Ycf54 nanobody: interface substitutions, step by step

The target is Ycf54 from Phaeophyceae, and the binder is a nanobody of 113 residues. Both chains are numbered sequentially from their first residue.

Target sequence: MKIKKSVTTTYYFILASDKFLLKDEPLEEVLRERVQHYQRVEKSIDFWLVQSPQFYTSDEFSYLRINLPNISECTAIISTEKSFITWLKLRFNNVAVGHFLAPTNEIPNPLGSY

Starting nanobody, the first reference: DVQLVESGGGLVQPGGSLRLSCAASESIFRLGAMAWYRQGPGEQRELVAVINYKGQTNYADSVKGRFTISRDNAKNMVYLLMSNLRPEDTAVYYCNRLGSVPWGQGTQVTVSS

The predicted pose of the binder on its target:
């Protein structure tokens, strides 16, 4: 058996350099306000900030690594809500966007970090 | 390989003060916003305070004017100074990078007469 974990789910992401997402863009306000909103409506968190994301080393994202080859300098925002990631792409514009299925043999931990 | 370790909790009387500490690994602390969360008995975990990499802060309304978040980049530390504590501040307090998982063990704060 290759997979012994729970249901495979689609995860959506934006990805950019640490400098862009963590220092040069005001991502803090977006994340803080969304966490507070989820608290008010009692919704479980379905978005995550992941530095050096393990999924990015998957072969399916080799085309993205041409411009951002150093995983240790990358950050992703990952969510199971496609609409949030779509909004982030429109808000920040200069980020990579994509999705993946996990857990899988290639991506065993959707939120894994190096 | 320590990720985040919270400390400084304890039992305190109403009106008292405590300072919580969060020791972070150097790789986690150098970029991004850091946050304190708390979770009271039977409650959802809630965001208490945030400090971004520039040192700008934001607080939940329930703690404004009473709590102060700060960071010491040289020591890879984040602090939460809690003043004028109330029974409703009783919770396990967690430190993390804003938006990140997993959670540490937290540190228990109990405010009781």
């Amino acid at each position: 058996m290759k997979i012994k974990k729970s249901v495979t789910t689609t995860y959506y992401f934006i990805l950019a350099s640490d400098k862009f997402l963590l220092k040069d863009e005001p991502l803090e306000e977006v994340l803080r306000e969304r966490v507070q909103h989820y608290q008010r409506v009692e919704k479980s968190i379905d978005f995550w900030l992941v530095q050096s994301p393990q999924f990015y080393t998957s072969d399916e994202f080799s085309y993205l690594r041409i411009n951002l080859p150093n995983i240790s300098e990358c950050t992703a925002i990952i969510s199971t809500e496609k609409s949030f990631i779509t909004w982030l792409k429109l808000r920040f514009n200069n980020v990579a966007v994509g999705h993946f299925l996990a857990p899988t043999n290639e991506i065993p931990n959707p939120l894994g970090s190096y | 390989d320590v990720q985040l370790v919270e400390s400084g909790g304890g039992l305190v009387q109403p009106g008292g003060s405590l300072r919580l500490s969060c020791a972070a690994s150097e790789s986690i602390f150098r970029l991004g916003a850091m946050a304190w969360y708390r979770q009271g008995p039977g409650e959802q975990r809630e965001l208490v305070a945030v400090i971004n990499y520039k040192g700008q802060t934001n607080y939940a309304d329930s703690v404004k004017g009473r709590f102060t978040i700060s960071r010491d980049n040289a020591k890879n530390m984040v602090y939460l100074l809690m003043s004028n504590l109330r029974p409703e501040d009783t919770a396990v307090y967690y430190c993390n990078r804003l938006g990140s998982v997993p959670w540490g063990q937290g540190t228990q704060v109990t405010v009781s007469s």

The structures and binding effects described on this page were all computed by structure prediction; none of them was measured.

The first step tested L98W in CDR3. In comparison to the reference, the binder carrying L98W showed a large loss of predicted affinity for the target, so the reference stayed as it was. The binder's L98 had sat against E28, L31 and R32 of the target, a mostly helical patch. With tryptophan there, the model no longer settled on a dependable arrangement, so no new contacts can be read. The likeliest reason is size: tryptophan is much bulkier than leucine, and the site may have had no room for it.

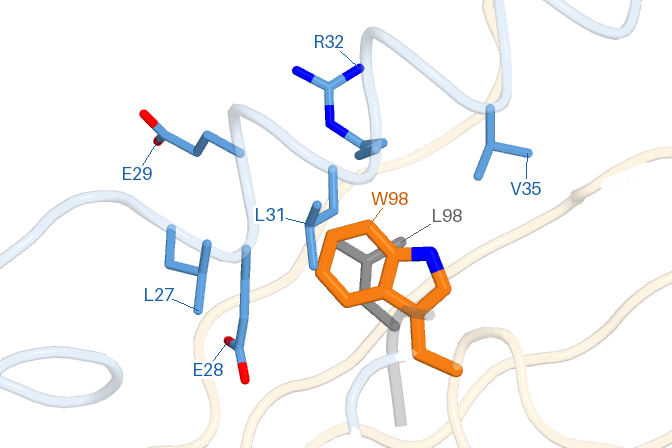
Close-up of L98W, with the old side chain in gray, the new one in orange and the target's residues, including E28, L31 and R32, in blue. In every panel, a dashed line is a polar contact in that particular model; the text counts only contacts that most of the models share.

The next step paired Y53W in CDR2 with S100I in CDR3. Swapping in Y53W/S100I left a much weaker binder by prediction, and the pair was dropped. In the reference, the side chain of Y53 hydrogen-bonded to the backbone of the target's K23 and also rested against that lysine, while the side chain of S100 hydrogen-bonded to the backbone of the target's L49. Isoleucine cannot form a side-chain hydrogen bond, which may have contributed, but the two substitutions were not separated. The model gave no reliable placement for either new residue.

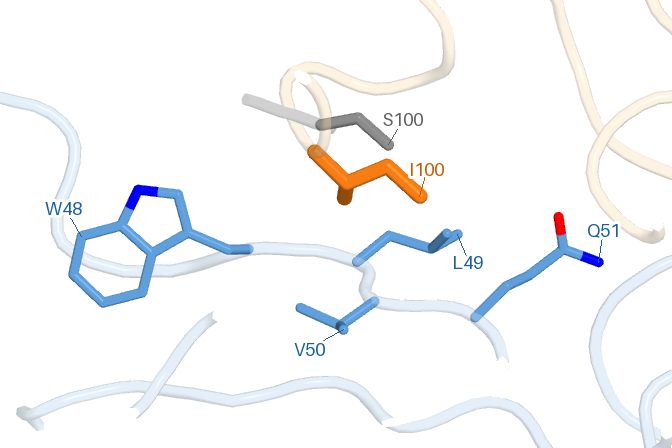
Close-up of S100I, laid onto the earlier design's pose, near W48, L49, V50 and Q51 of the target.

N58D, in CDR2, was then tried alone. Predicted affinity for the N58D variant went down, a plain loss rather than a large one, and the reference was kept. N58 had lain against the target's R32. The aspartate stayed there and added a salt bridge to that arginine, as its negative charge would suggest. Elsewhere, though, the binder's L47 lost its contact with R32 and its N52 lost its contact with the target's E28. The new charge pair probably did not make up for those losses.

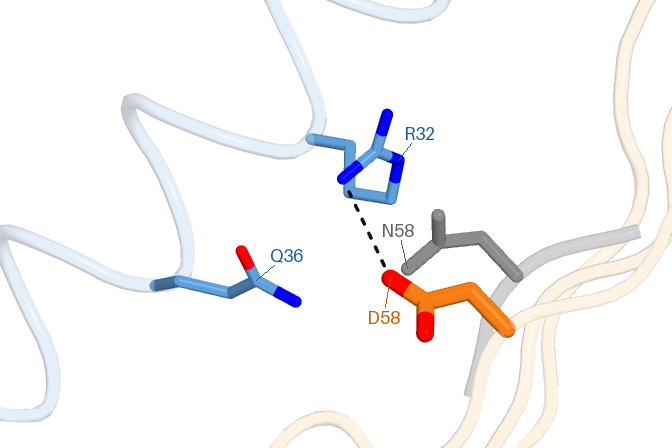
Close-up of N58D with R32 and Q36 of the target.

L31M in CDR1 and S100Q in CDR3 came together in the following step. In comparison to the reference, the binder carrying L31M/S100Q showed a large loss of predicted affinity, and neither substitution was carried forward. The binder's L31 had covered D18 and L22 on the target, and S100 had held its hydrogen bond to the backbone of L49. Glutamine is polar like serine but longer, so it may not have fitted where serine did. The pair leaves open which change did the damage, and the predicted pose was too uncertain to show.

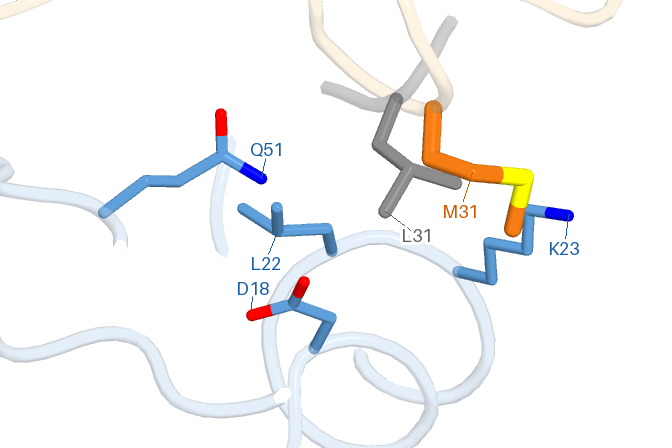
Close-up of L31M, laid onto the earlier design's pose, near D18, L22, K23 and Q51 of the target.

Next came N58E in CDR2 with R97Y in CDR3. Swapping in N58E/R97Y gave a far weaker binder in the predictions, and the reference did not change. N58 had touched the target's R32, and R97 had both touched and hydrogen-bonded to the target's Q51. Glutamate could in principle attract R32, but tyrosine takes away the long, charged side chain that reached Q51, a possible cause of the loss. No trustworthy pose emerged, and the two effects cannot be told apart.

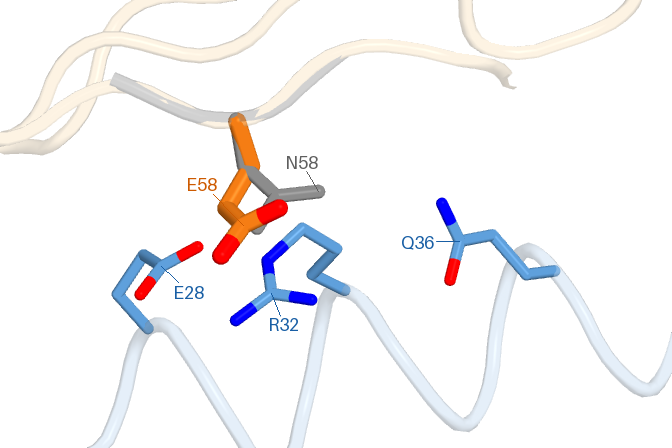
Close-up of N58E, laid onto the earlier design's pose, near E28, R32 and Q36 of the target.

G32V in CDR1 was combined with R97H in CDR3. Predicted affinity for the G32V/R97H variant went down by a large margin, so both positions reverted. The binder's G32 had made only marginal contact with the target's L22, whereas R97 had its contact and hydrogen bond with Q51. Histidine is shorter than arginine and may not have reached Q51 in the same way. That remains a guess, since the valine changed at the same time and the model was unsure of the complex.

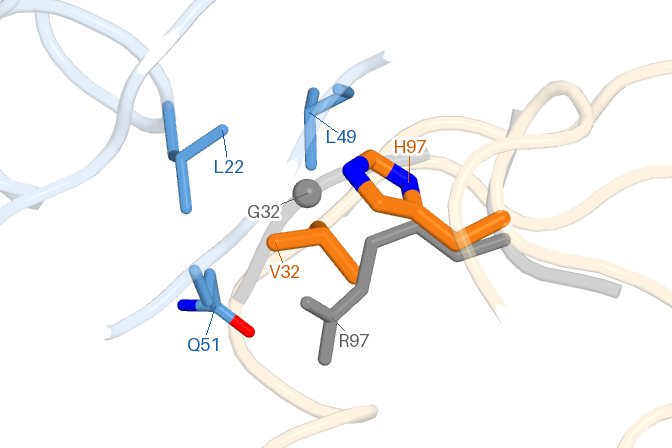
Close-up of R97H and G32V, laid onto the earlier design's pose, near L22, L49 and Q51 of the target.

Two CDR1 substitutions followed, I28V and L31E. In comparison to the reference, the binder carrying I28V/L31E showed a large predicted loss of affinity, and the reference stood. I28 had only grazed the target's Q51, while the binder's L31 had covered D18 and L22. Glutamate at 31 would put a negative charge beside the acidic D18 and a polar group against the greasy L22, a plausible source of trouble. No dependable pose was available to confirm it, and I28V was not tested separately.

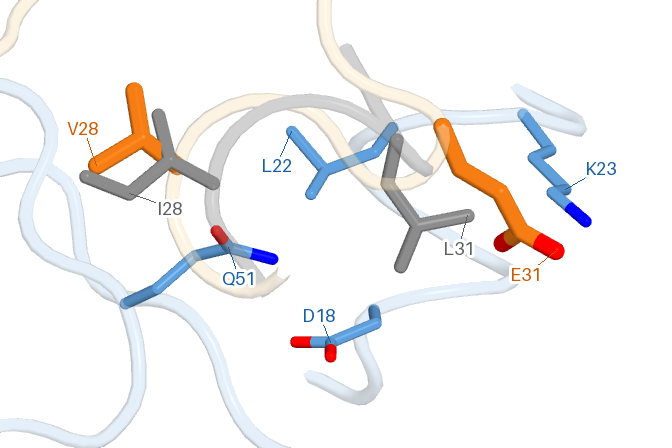
Close-up of L31E and I28V, laid onto the earlier design's pose, near D18, L22, K23 and Q51 of the target.

G32R in CDR1 and V101I in CDR3 were introduced together. Swapping in G32R/V101I produced a much weaker binder by prediction, and the pair was set aside. The binder's G32 had sat at the edge of the target's L22, and V101 had rested on the target's W48. Going from glycine to arginine adds both bulk and charge, which may have been hard to accommodate next to a leucine. The slightly larger isoleucine could also have played a part, and the contacts do not settle the matter.

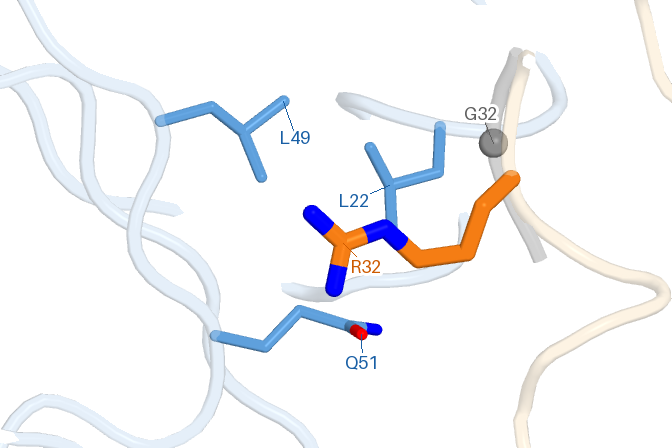
Close-up of G32R, laid onto the earlier design's pose, near L22, L49 and Q51 of the target.

The next pair was G32Y in CDR1 with G99P in CDR3. Predicted affinity for the G32Y/G99P variant dropped sharply, and the reference was retained. G99 had shared a backbone-to-backbone hydrogen bond with the target's L49. Proline restricts the backbone, so it may have disturbed that link. Tyrosine at 32 was also a large addition beside the target's L22, and with no confident model of the complex, the blame cannot be divided.

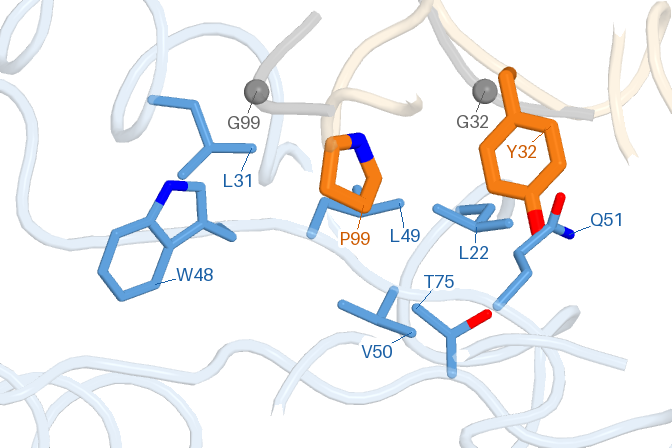
Close-up of G99P and G32Y, laid onto the earlier design's pose, near L22, L31, W48, L49 and Q51 of the target.

L31F in CDR1 was tested with Y53F in CDR2. In comparison to the reference, the binder carrying L31F/Y53F showed a large loss of predicted affinity, and both were discarded. The binder's L31 had covered D18 and L22 of the target, and Y53 had contacted K23 and hydrogen-bonded to its backbone. Phenylalanine lacks tyrosine's hydroxyl, so that hydrogen bond could not be kept. Whether this explains the result is unclear, because position 31 changed too and the pose was not reliable.

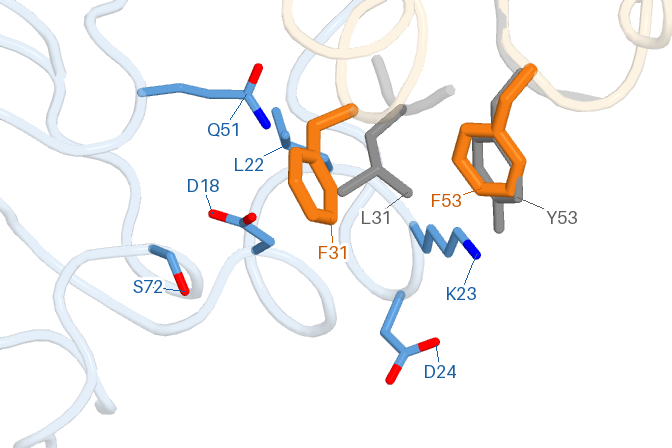
Close-up of L31F and Y53F, laid onto the earlier design's pose, near D18, L22, K23 and Q51 of the target.

Y53H in CDR2 and G99A in CDR3 formed the next pair. Swapping in Y53H/G99A gave a stronger binder by prediction, a plain gain, and this variant became the new reference. H53 still touched the target's K23 but lost the hydrogen bond to its backbone. A99 kept the backbone-to-backbone hydrogen bond with the target's L49 and gained contact with the target's L31. The binder's L47 lost its contact with R32. Alanine's small methyl group, greasy like the leucine it met, may have helped, though the gain belongs to the pair.

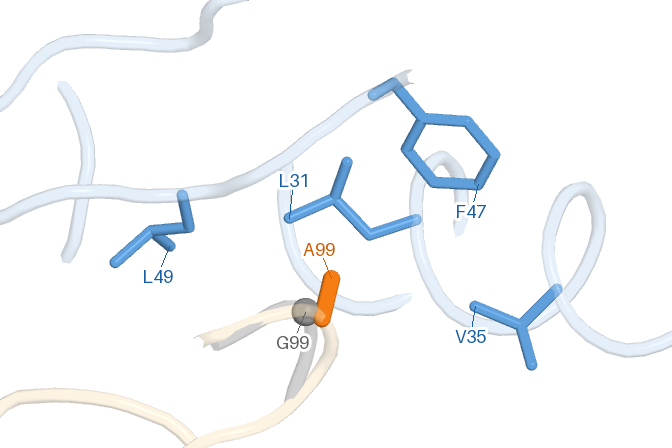
Close-up of G99A with L31, V35, F47 and L49 of the target.

On this new reference, L98F was tried in CDR3. Predicted affinity for the L98F variant fell by a large margin, and the reference was unchanged. F98 kept its contacts with L31 and R32 of the target but lost the one with E28. The whole pose shifted: R97 came away from L49 and Q51, and A99 from the target's L31. The broader aromatic ring probably could not take leucine's place without pushing its neighbors out of position.

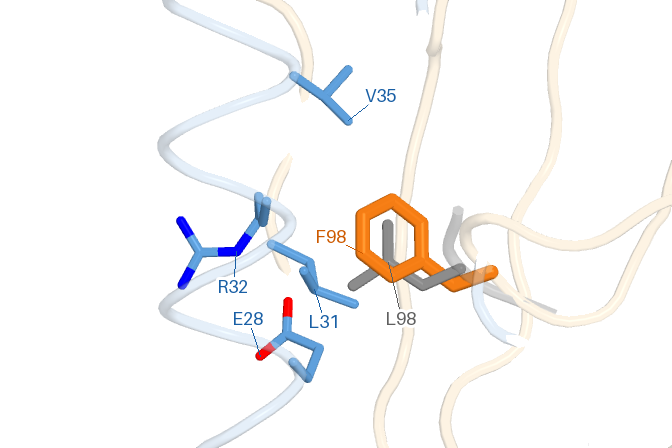
Close-up of L98F with E28, L31, R32 and V35 of the target.

V101G, also in CDR3, was tested alone. In comparison to the reference, the binder carrying V101G showed a large predicted loss of affinity and was rejected. In the current reference, V101 lay against W48 and L111 of the target. Glycine has no side chain to cover either of them, which is the simplest explanation. The prediction did not yield a firm pose for the variant.

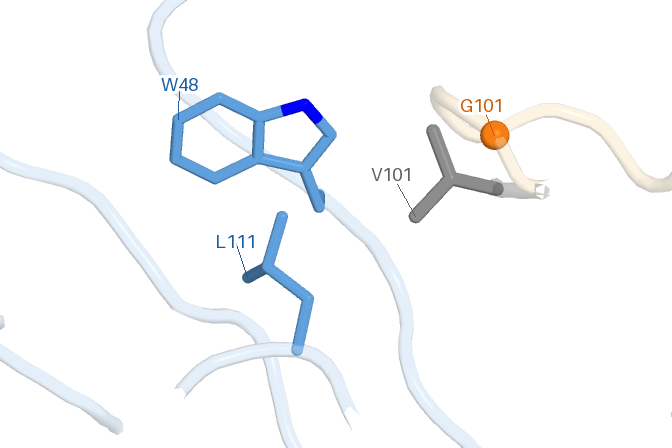
Close-up of V101G, laid onto the earlier design's pose, near W48 and L111 of the target.

N58E returned, this time with S100V. Swapping in N58E/S100V made for a far weaker predicted binder, and the reference stayed in place. N58 now touched the target's R32 and hydrogen-bonded to its Q36, while the side chain of S100 still hydrogen-bonded to the backbone of L49. Valine cannot make that last bond, a likely part of the loss. The share due to glutamate is unknown, as the complex was not confidently modelled.

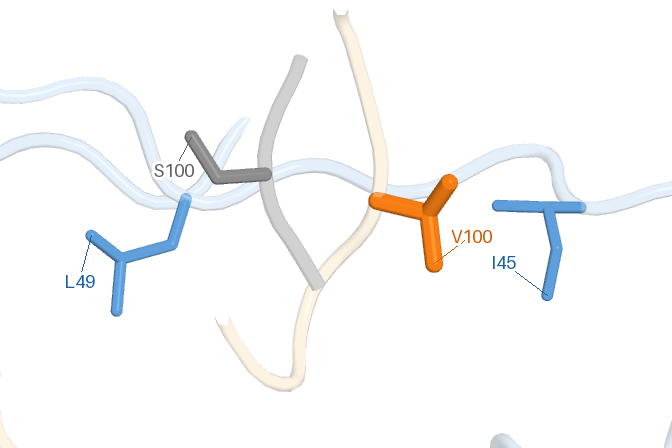
Close-up of S100V with I45 and L49 of the target.

N58Q in CDR2 was then joined with R97Y in CDR3. Predicted affinity for the N58Q/R97Y variant went down steeply, and neither change was kept. N58 had its contacts with R32 and Q36, and R97 touched L49 and Q51 while hydrogen-bonding to Q51. Glutamine keeps asparagine's amide on a longer chain, so the loss of arginine's charge and reach at 97 may have mattered more. Without a dependable pose, that is only an inference.

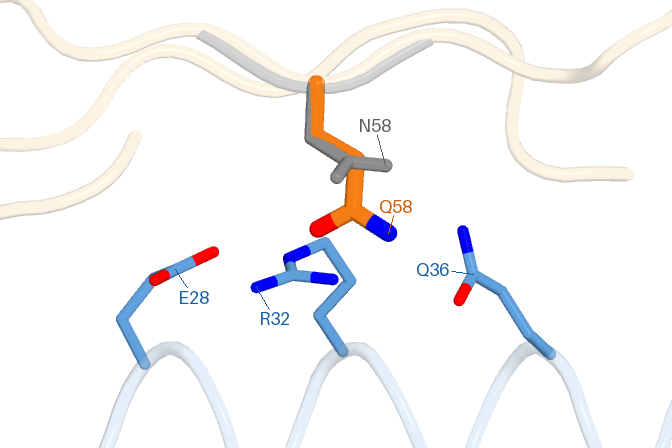
Close-up of N58Q, laid onto the earlier design's pose, near E28, R32 and Q36 of the target.

L31W in CDR1 was made as a single substitution. In comparison to the reference, the binder carrying L31W showed a plain gain in predicted affinity for the target and became the new reference. The binder's L31 had been touching L22 and K23 of the target; W31 kept both and added D18. The larger aromatic surface probably covered more of this patch.

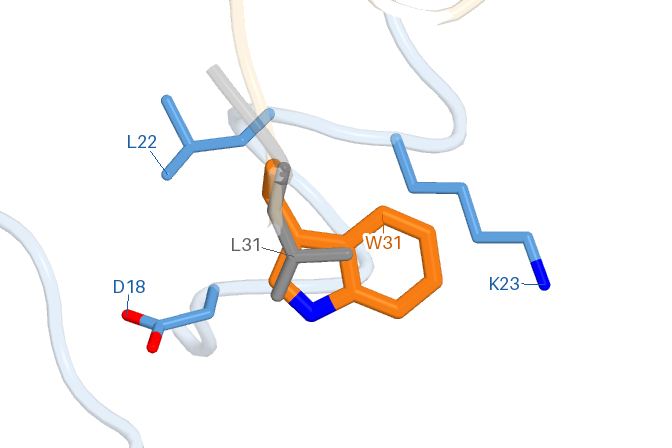
Close-up of L31W with D18, L22 and K23 of the target.

The best design overall was this last reference, which carries L31W, Y53H and G99A and is predicted to bind far better than the starting nanobody.

Final nanobody: DVQLVESGGGLVQPGGSLRLSCAASESIFRWGAMAWYRQGPGEQRELVAVINHKGQTNYADSVKGRFTISRDNAKNMVYLLMSNLRPEDTAVYYCNRLASVPWGQGTQVTVSS

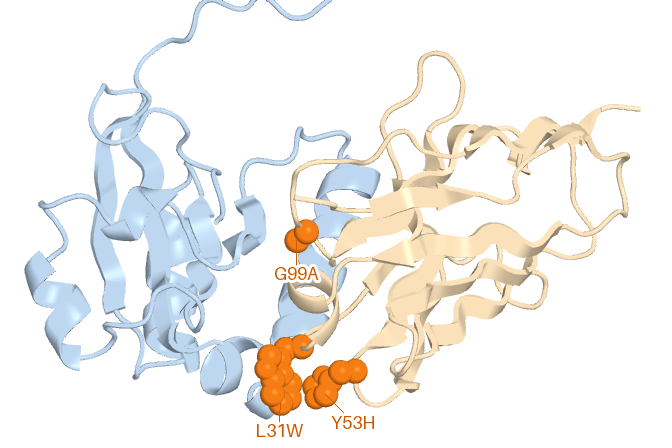
The whole final complex, with the target in pale blue, the binder in pale orange and the side chains that differ from the start as orange spheres.

For this target, the predictions favor a broad aromatic at binder position 31, lying over D18, L22 and K23. Tryptophan gained there on its own; methionine, glutamate and phenylalanine appeared only in losing pairs, so they are not individually ruled out. Position 98 favors leucine against E28, L31 and R32, since both phenylalanine and tryptophan, each tested alone, cost a great deal. Position 101 needs a side chain to cover W48 and L111: valine served, glycine failed alone, and isoleucine was seen only in a losing pair.

Asparagine remained the best choice at 58, beside R32 and Q36. Aspartate lost there even with a salt bridge, so an added charge is not a safe bet, while glutamate and glutamine were never tested alone. Arginine at 97, reaching Q51, and serine at 100, bonded to the backbone of L49, are worth keeping: every pair that replaced either one lost heavily, though none isolates the cause. Alanine at 99 and histidine at 53 succeeded together, so their credit is shared. The same caution applies to proline at 99, to tryptophan and phenylalanine at 53, and to anything larger than glycine at 32, all of which failed only in company.